Designing a minibinder against an actinomycete Nudix hydrolase domain

A tryptophan sits on one strand of this Nudix hydrolase domain-containing protein from Actinomycetes, offering a broad ring for a helical, 75-residue minibinder to lean on. All structures and binding outcomes here were computed, not measured.

Target: MRIRDSARGVVFNDDKEIVLLRCEDTEPVDPRNPEILRYWVTPGGGMEPGETPEQSLARELYEETGLVDVAIGACVWVRELEVVLPDRGPVLGRERYFLCESRYTRLAGENMTASERAIIKAAKWWG

Starting binder: DYFDLLLRFYEILVRIYENADDDDEEALQFLVFELISLAKVLLKYVKKSGNKELYKKIKKFLKKIPEDIYYRRSS

Here is the predicted structure of the unmutated complex.
């Protein structure tokens, strides 16, 4: 079974709020829940070849939220989920969650990739 | 100490879930999956610490989540 590794950040600001992303997809991200096209999610994503989970998360935070110099701390839990993809068969999704701190609160989208601009509609601090 | 931050994250997610109106429930489904996973981790910490009141509070919240939502991601 193929493994699909990703890193996600629980990013706190000084007020102990967390940042979440609003996404609106054209295709479902979970074929078992194909009705879910609009959702809130923690920032993060799949690791690129040669990245550590921390490097992946730093890159994703820069791209998705504009946050820089985020202090990426401990990996505090891992979710594993067996997913059956329509055209590829079963994969083991493996999401690593990191506690993170940002001294900056300004959220920006100017560093998004083209695919992120198509999907990510908002970033917001939740308290 | 990781526990206080994890508990804070849990409390934020619970508040988001509890304050959602019916129009927002589908948009929160992936956060609910994260919330369930996080709650299970927290229960391990809380059980070890002996905080019976917090343990019961988390267990009670998990029982409120509809079973069809709770199992949709794992089938």
């Amino acid at each position: 079974m193929r493994i699909r590794d990703s890193a996600r950040g629980v990013v706190f600001n000084d007020d102990k709020e967390i940042v979440l992303l609003r996404c609106e997809d054209t295709e479902p991200v979970d074929p078992r829940n194909p009705e879910i096209l609009r959702y809130w999610v923690t920032p993060g994503g799949g690791m690129e070849p040669g990245e550590t989970p921390e490097q992946s998360l730093a890159r994703e935070l820069y791209e998705e939220t504009g946050l820089v110099d985020v202090a990426i701390g401990a990996c505090v839990w891992v979710r594993e989920l067996e997913v059956v993809l329509p055209d590829r068969g079963p994969v083991l999704g493996r999401e690593r969650y990191f506690l993170c701190e940002s001294r900056y609160t300004r959220l920006a989208g100017e560093n998004m990739t083209a695919s992120e601009r198509a999907i990510i509609k908002a970033a917001k601090w939740w308290g | 100490d990781y526990f206080d931050l994890l508990l804070r994250f849990y409390e934020i997610l619970v508040r988001i879930y509890e304050n959602a109106d019916d129009d927002d429930e589908e948009a929160l489904q992936f956060l609910v999956f994260e919330l369930i996973s996080l709650a299970k981790v927290l229960l391990k910490y809380v059980k070890k610490s002996g905080n019976k009141e917090l343990y019961k509070k988390i267990k009670k919240f998990l029982k409120k989540i509809p079973e069809d939502i709770y199992y949709r991601r794992s089938s």

Each variant was built on, and compared with, the best design so far. Replaced residues belong to the binder, and the residues they touch belong to the target.

1. I12V and F30H replaced Ile12, which lay against Ile18, Trp126 and Gly127, and Phe30, which covered Val29, Asp30, Ile36 and Tyr39. The pair was predicted to impair binding. Valine lost Gly127, and histidine touched only Tyr39 and Val41. A shorter side chain and a more polar ring may both have weakened hydrophobic packing.

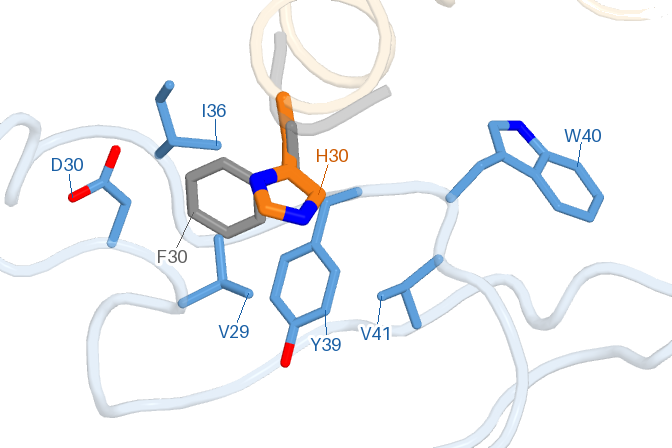
F30H near the target's Ile36, Tyr39 and Val41, with the old side chain gray, the new one orange and target residues blue. These views use one predicted model apiece and draw its polar contacts as dashes; some don't hold up in repeat predictions, and the text doesn't count them.

2. S37D and R72W changed Ser37, which hydrogen-bonded to Trp77 and touched Arg79, and Arg72, which grazed Arg32 and Glu35. Together they were predicted to be harmless, though no improvement. Aspartate traded the hydrogen bond for a salt bridge to Arg79, and tryptophan rested on Asn33.

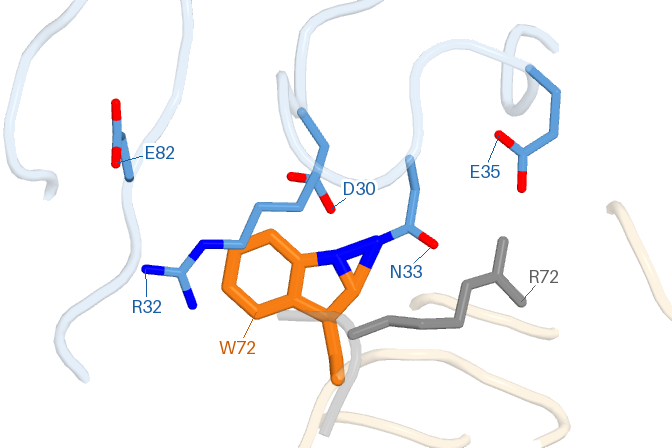
R72W beside the target's Arg32, Asn33 and Glu35.

3. I12M and I16V altered two isoleucines touching Trp126, while L31E replaced a leucine nestled against Leu20 and Trp40. Predicted binding was severely impaired. Met12 and Val16 still reached Trp126, but Glu31 only brushed Tyr39 and Trp40. A charge on this hydrophobic patch was a likely culprit.

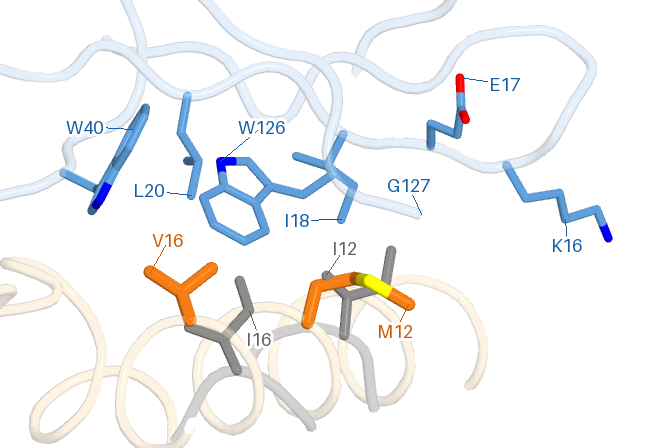
I12M and I16V near the target's Ile18, Trp126 and Gly127.

4. L6M, E34A and S37D came together. Leu6 touched Val76 and Trp77, and Ser37 hydrogen-bonded to Trp77. Glu34 hydrogen-bonded to Thr42 and Tyr97 but lay near the like-charged Glu95. This variant was predicted to improve binding and became the best design so far. Met6 kept Val76, Ala34 made little contact, and Asp37 formed a salt bridge with Arg79. Relieving repulsion while pairing opposite charges may have helped, though no replacement was isolated.

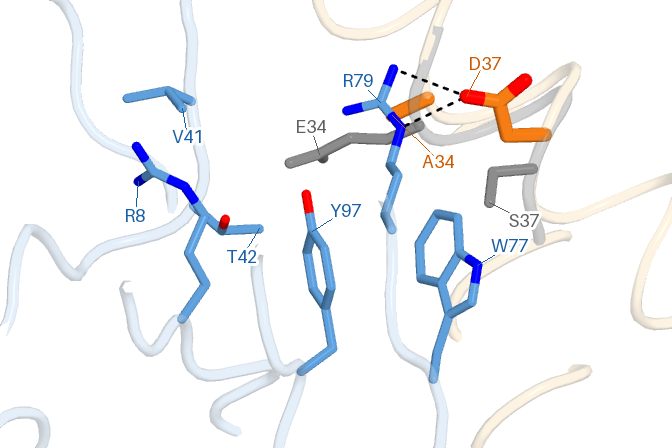
E34A and S37D near the target's Thr42, Trp77, Arg79 and Tyr97.

5. I16V and L38M changed the residues resting on Trp126 and Trp77, respectively. They were predicted to be very harmful. Both contacts survived, and Val16 added Ile18, but the binder shifted, pulling its Tyr2 off Ala74 and Leu99. The fit beside these tryptophans may depend on exact shape.

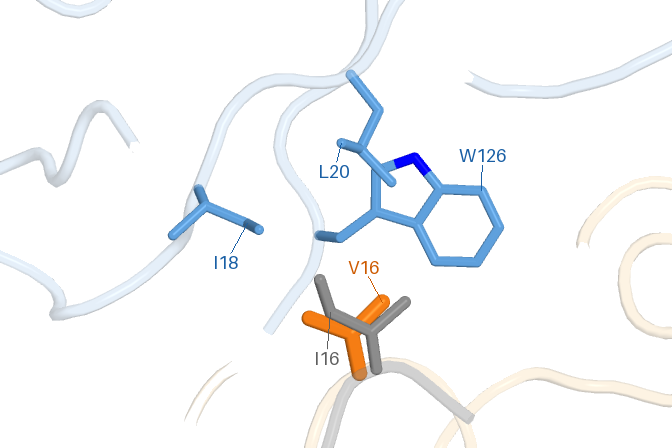
I16V near the target's Ile18 and Trp126, with the old binder laid onto the new pose.

6. F9S removed a ring set among Val10, Ile18 and Trp77, and R72Q replaced an arginine that now bonded to Asn33 and Glu35. The prediction was a large loss of binding. Serine barely reached the target, and glutamine held only the backbone of Arg32. An emptied hydrophobic pocket and a lost salt bridge probably both mattered.

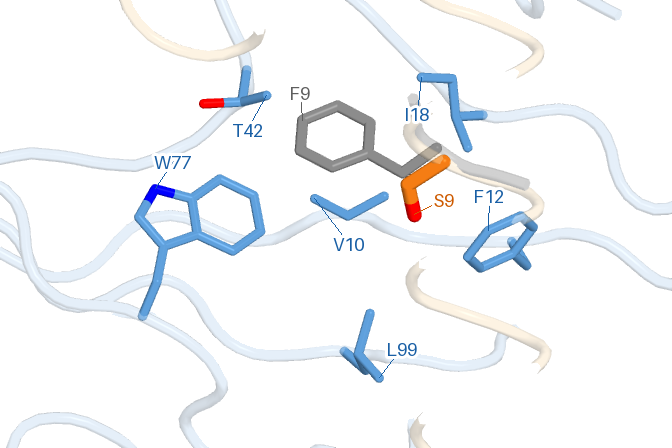
F9S among the target's Val10, Ile18 and Trp77.

7. I16A shortened the side chain on Trp126, and R72N replaced the partner of Asn33 and Glu35. Binding was predicted to suffer. Alanine still touched Trp126, but asparagine found no steady partner, and the binder's Leu31 left Leu20. New salt bridges elsewhere, to the target's Arg22 and Arg38, apparently did not compensate.

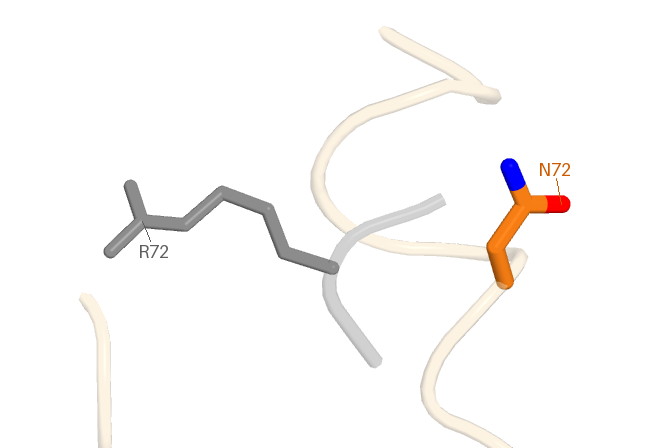
R72N, with the old binder laid onto the new pose and no target residue close enough to draw.

8. L5K and F33I replaced Leu5, on Phe12 and Leu99, and Phe33, on Asn33. This combination was predicted to be harmful. Lysine kept both contacts and added a salt bridge to Glu101, whereas isoleucine merely grazed Arg79. The backbone hydrogen bond from the binder's Ala27 to Trp40 also vanished, suggesting a loosened second helix.

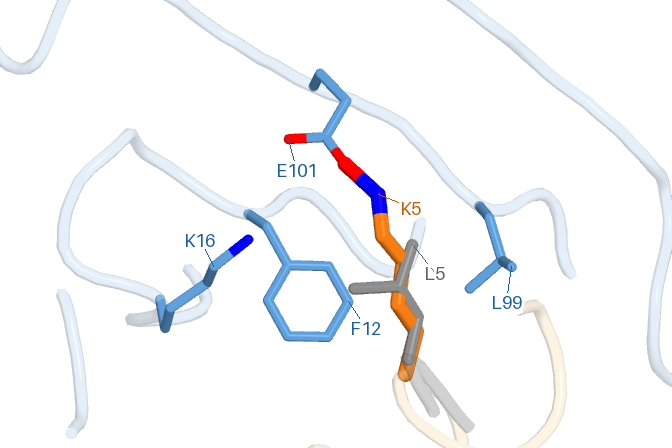
L5K beside the target's Phe12, Leu99 and Glu101.

9. L5E changed the same leucine on Phe12 and Leu99, and E26I replaced a glutamate that skimmed Ile36 and Arg38. Predicted binding was essentially unchanged. Glu5 kept only Leu99, while Ile26 settled against Glu35 and Ile36. Either both positions were tolerant, or a gain offset a loss.

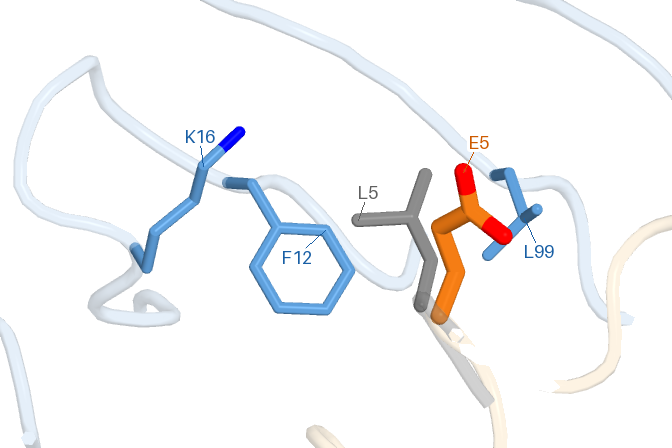
L5E near the target's Phe12, Lys16 and Leu99.

10. D23E and S49Q altered residues without steady target contacts, and A27M changed the alanine whose backbone bonded to Trp40. The trio was predicted to be harmless. Methionine kept that bond and reached Arg22 and Arg38, to no evident benefit, while Glu23 and Gln49 remained unengaged.

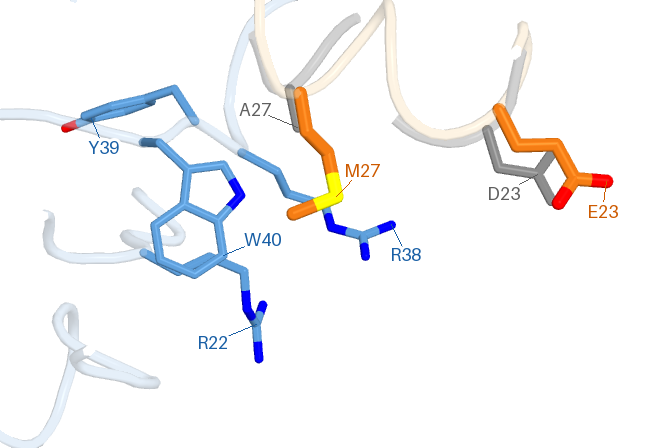
A27M and D23E, with the target's Arg22, Arg38 and Trp40.

11. F9I replaced the ring among Val10, Ile18 and Trp77, and E26Y the glutamate skimming Ile36 and Arg38. They were predicted to impair binding sharply. Tyrosine made equally faint contact, and isoleucine touched Val10 and Phe12 but missed Ile18 and Trp77. Position 9 seemed to need a ring's reach as well as hydrophobicity.

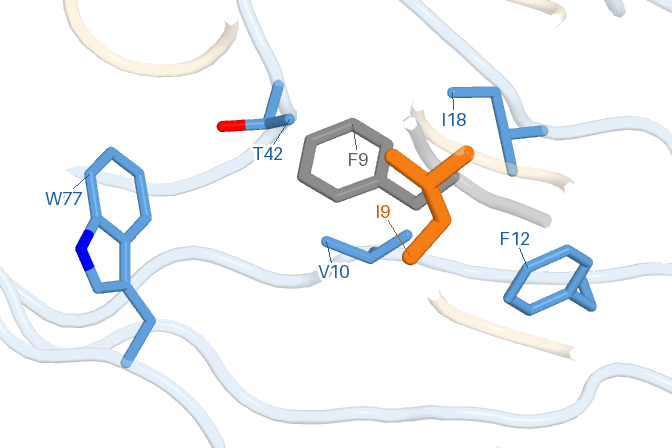
F9I among the target's Val10, Phe12, Ile18 and Trp77.

12. D23E lengthened a residue with no steady partner, and F30L replaced the ring across Val29, Asp30, Ile36 and Tyr39. The pair was predicted to be helpful and was carried forward. Leucine kept Ile36 and Tyr39, and the binder's Arg73 gained a backbone hydrogen bond to Arg32. With Glu23 still unengaged, the likelier explanation was that a compact hydrophobic residue let the target's loop fit better.

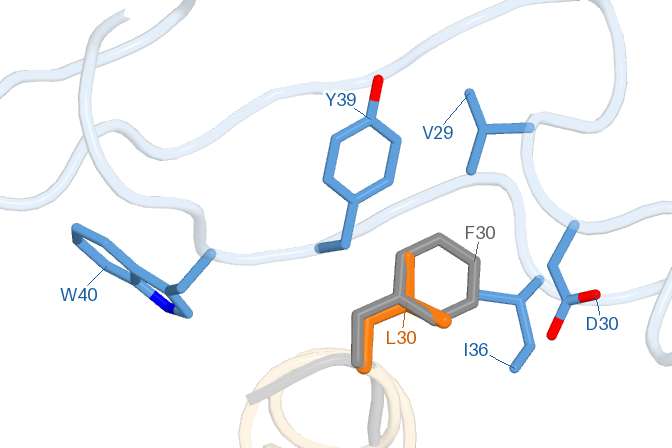
F30L near the target's Val29, Asp30, Ile36 and Tyr39.

13. M6L restored leucine where methionine touched Val76, and F33I replaced the ring on Asn33. Impaired binding was predicted. Both new side chains only grazed the target, and the binder's Arg72 lost its backbone bond to Asn33. Looser packing at either site could have been responsible.

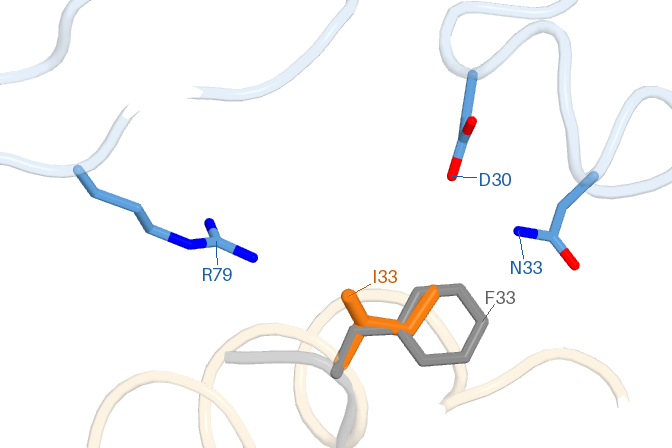
F33I near the target's Asp30, Asn33 and Arg79.

14. E26D, A27M and F33I changed a glutamate now near the like-charged Glu35, the alanine bonded to Trp40, and the ring on Asn33. The set was predicted to be harmful. Asp26 paired with Arg38, and Met27 reached Arg22 and Arg38, but Ile33 again made scant contact. Suspicion fell on F33I, shared with variants 8 and 13.

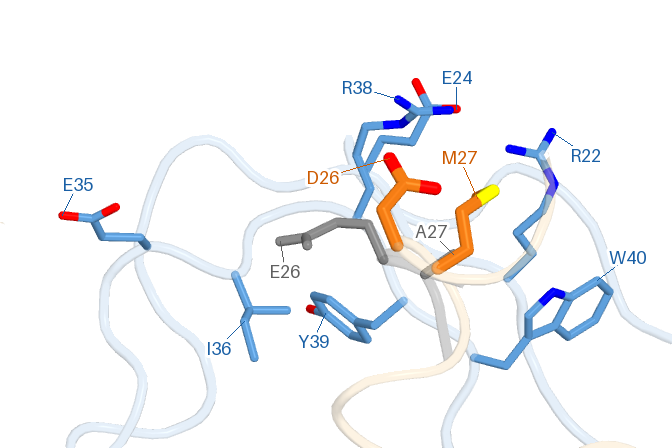
A27M and E26D near the target's Arg22, Glu35, Arg38 and Trp40.

15. M6L, D24M and R72W replaced the methionine on Val76, an aspartate brushing Arg22, and the arginine holding Asn33 and Glu35. Here binding was predicted to be greatly impaired. Leu6 kept Val76 and Met24 reached Trp40 and Trp126, but Trp72 had no steady partner. Unlike in variant 2, the arginine had bonds to lose, which may explain part of the cost.

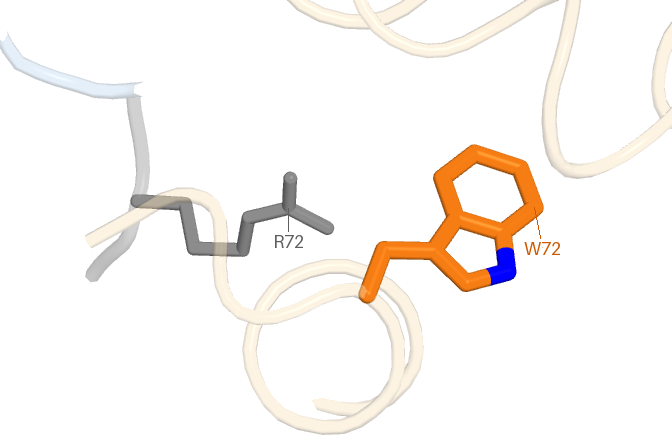
R72W, shown with the old binder laid onto the new pose and no target residue within drawing range.

16. L5Y replaced the leucine on Phe12 and Leu99, and E26D the glutamate near Glu35. These were predicted to leave binding about the same. Tyrosine kept both contacts and hydrogen-bonded to Glu101, and aspartate formed a salt bridge with Arg38. Such bonds may gain little where water competes for them.

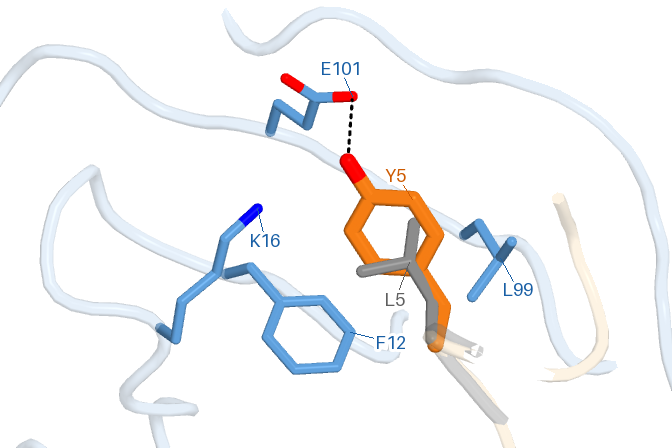
L5Y beside the target's Phe12, Leu99 and Glu101.

17. M6L, Q29I and R72W changed the residues on Val76, on Ile36, and on Asn33 and Glu35, respectively. The variant was predicted to impair binding. Ile29 kept Ile36, but Leu6 barely met Val76, Trp72 lacked a partner, and the binder's Arg73 lost its bond to Arg32. Releasing that target loop was a plausible cause.

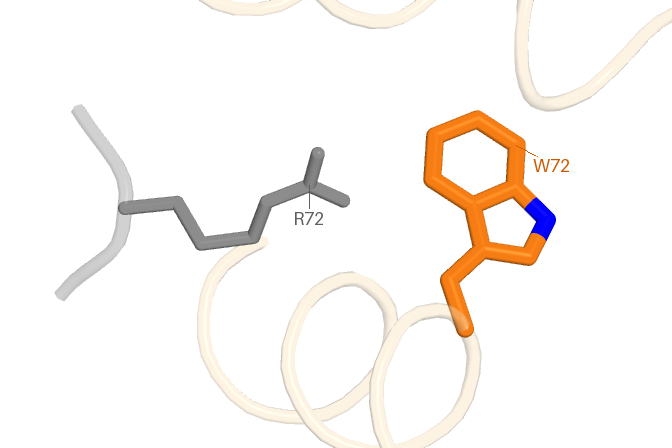
R72W with no target residue near enough to show, the old binder laid onto the new pose.

The best design overall was variant 12, which carried L6M, D23E, F30L, E34A and S37D. It was predicted to bind better than the starting design, with a confidently modelled interface.

Final binder: DYFDLMLRFYEILVRIYENADDEDEEALQLLVFALIDLAKVLLKYVKKSGNKELYKKIKKFLKKIPEDIYYRRSS

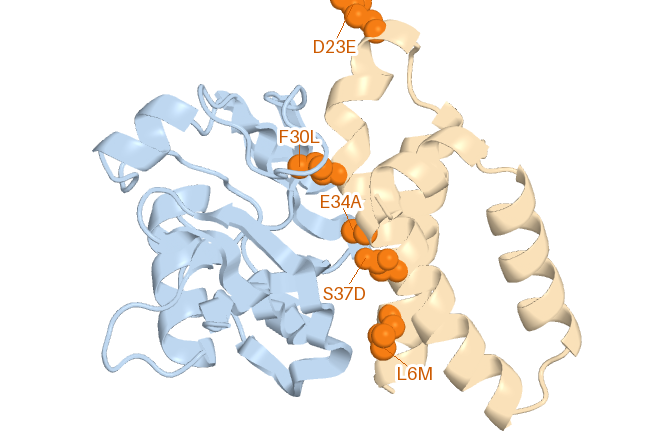
The final complex, with the target pale blue, the binder pale orange and side chains that differ from the start as orange spheres.

The predictions favored a hydrophobic core built on the binder's Phe9 against Val10, Ile18 and Trp77, its Ile12 and Ile16 against Trp126, its Leu31 against Leu20 and Trp40, and its Leu38 against Trp77. Around that core, they preferred methionine at binder position 6, leucine at 30, phenylalanine at 33, alanine at 34, aspartate at 37 facing the target's Arg79, and arginine at 72 holding its Asn33 and Glu35. Binder positions 5, 26 and 27 appeared more tolerant.

Because replacements always came in groups, each preference is an inference. With that caveat, the predictions argued against shrinking the binder's Phe9 or Ile16, placing a charge at 31, putting isoleucine at 33, or removing Arg72 once it engaged the target's loop.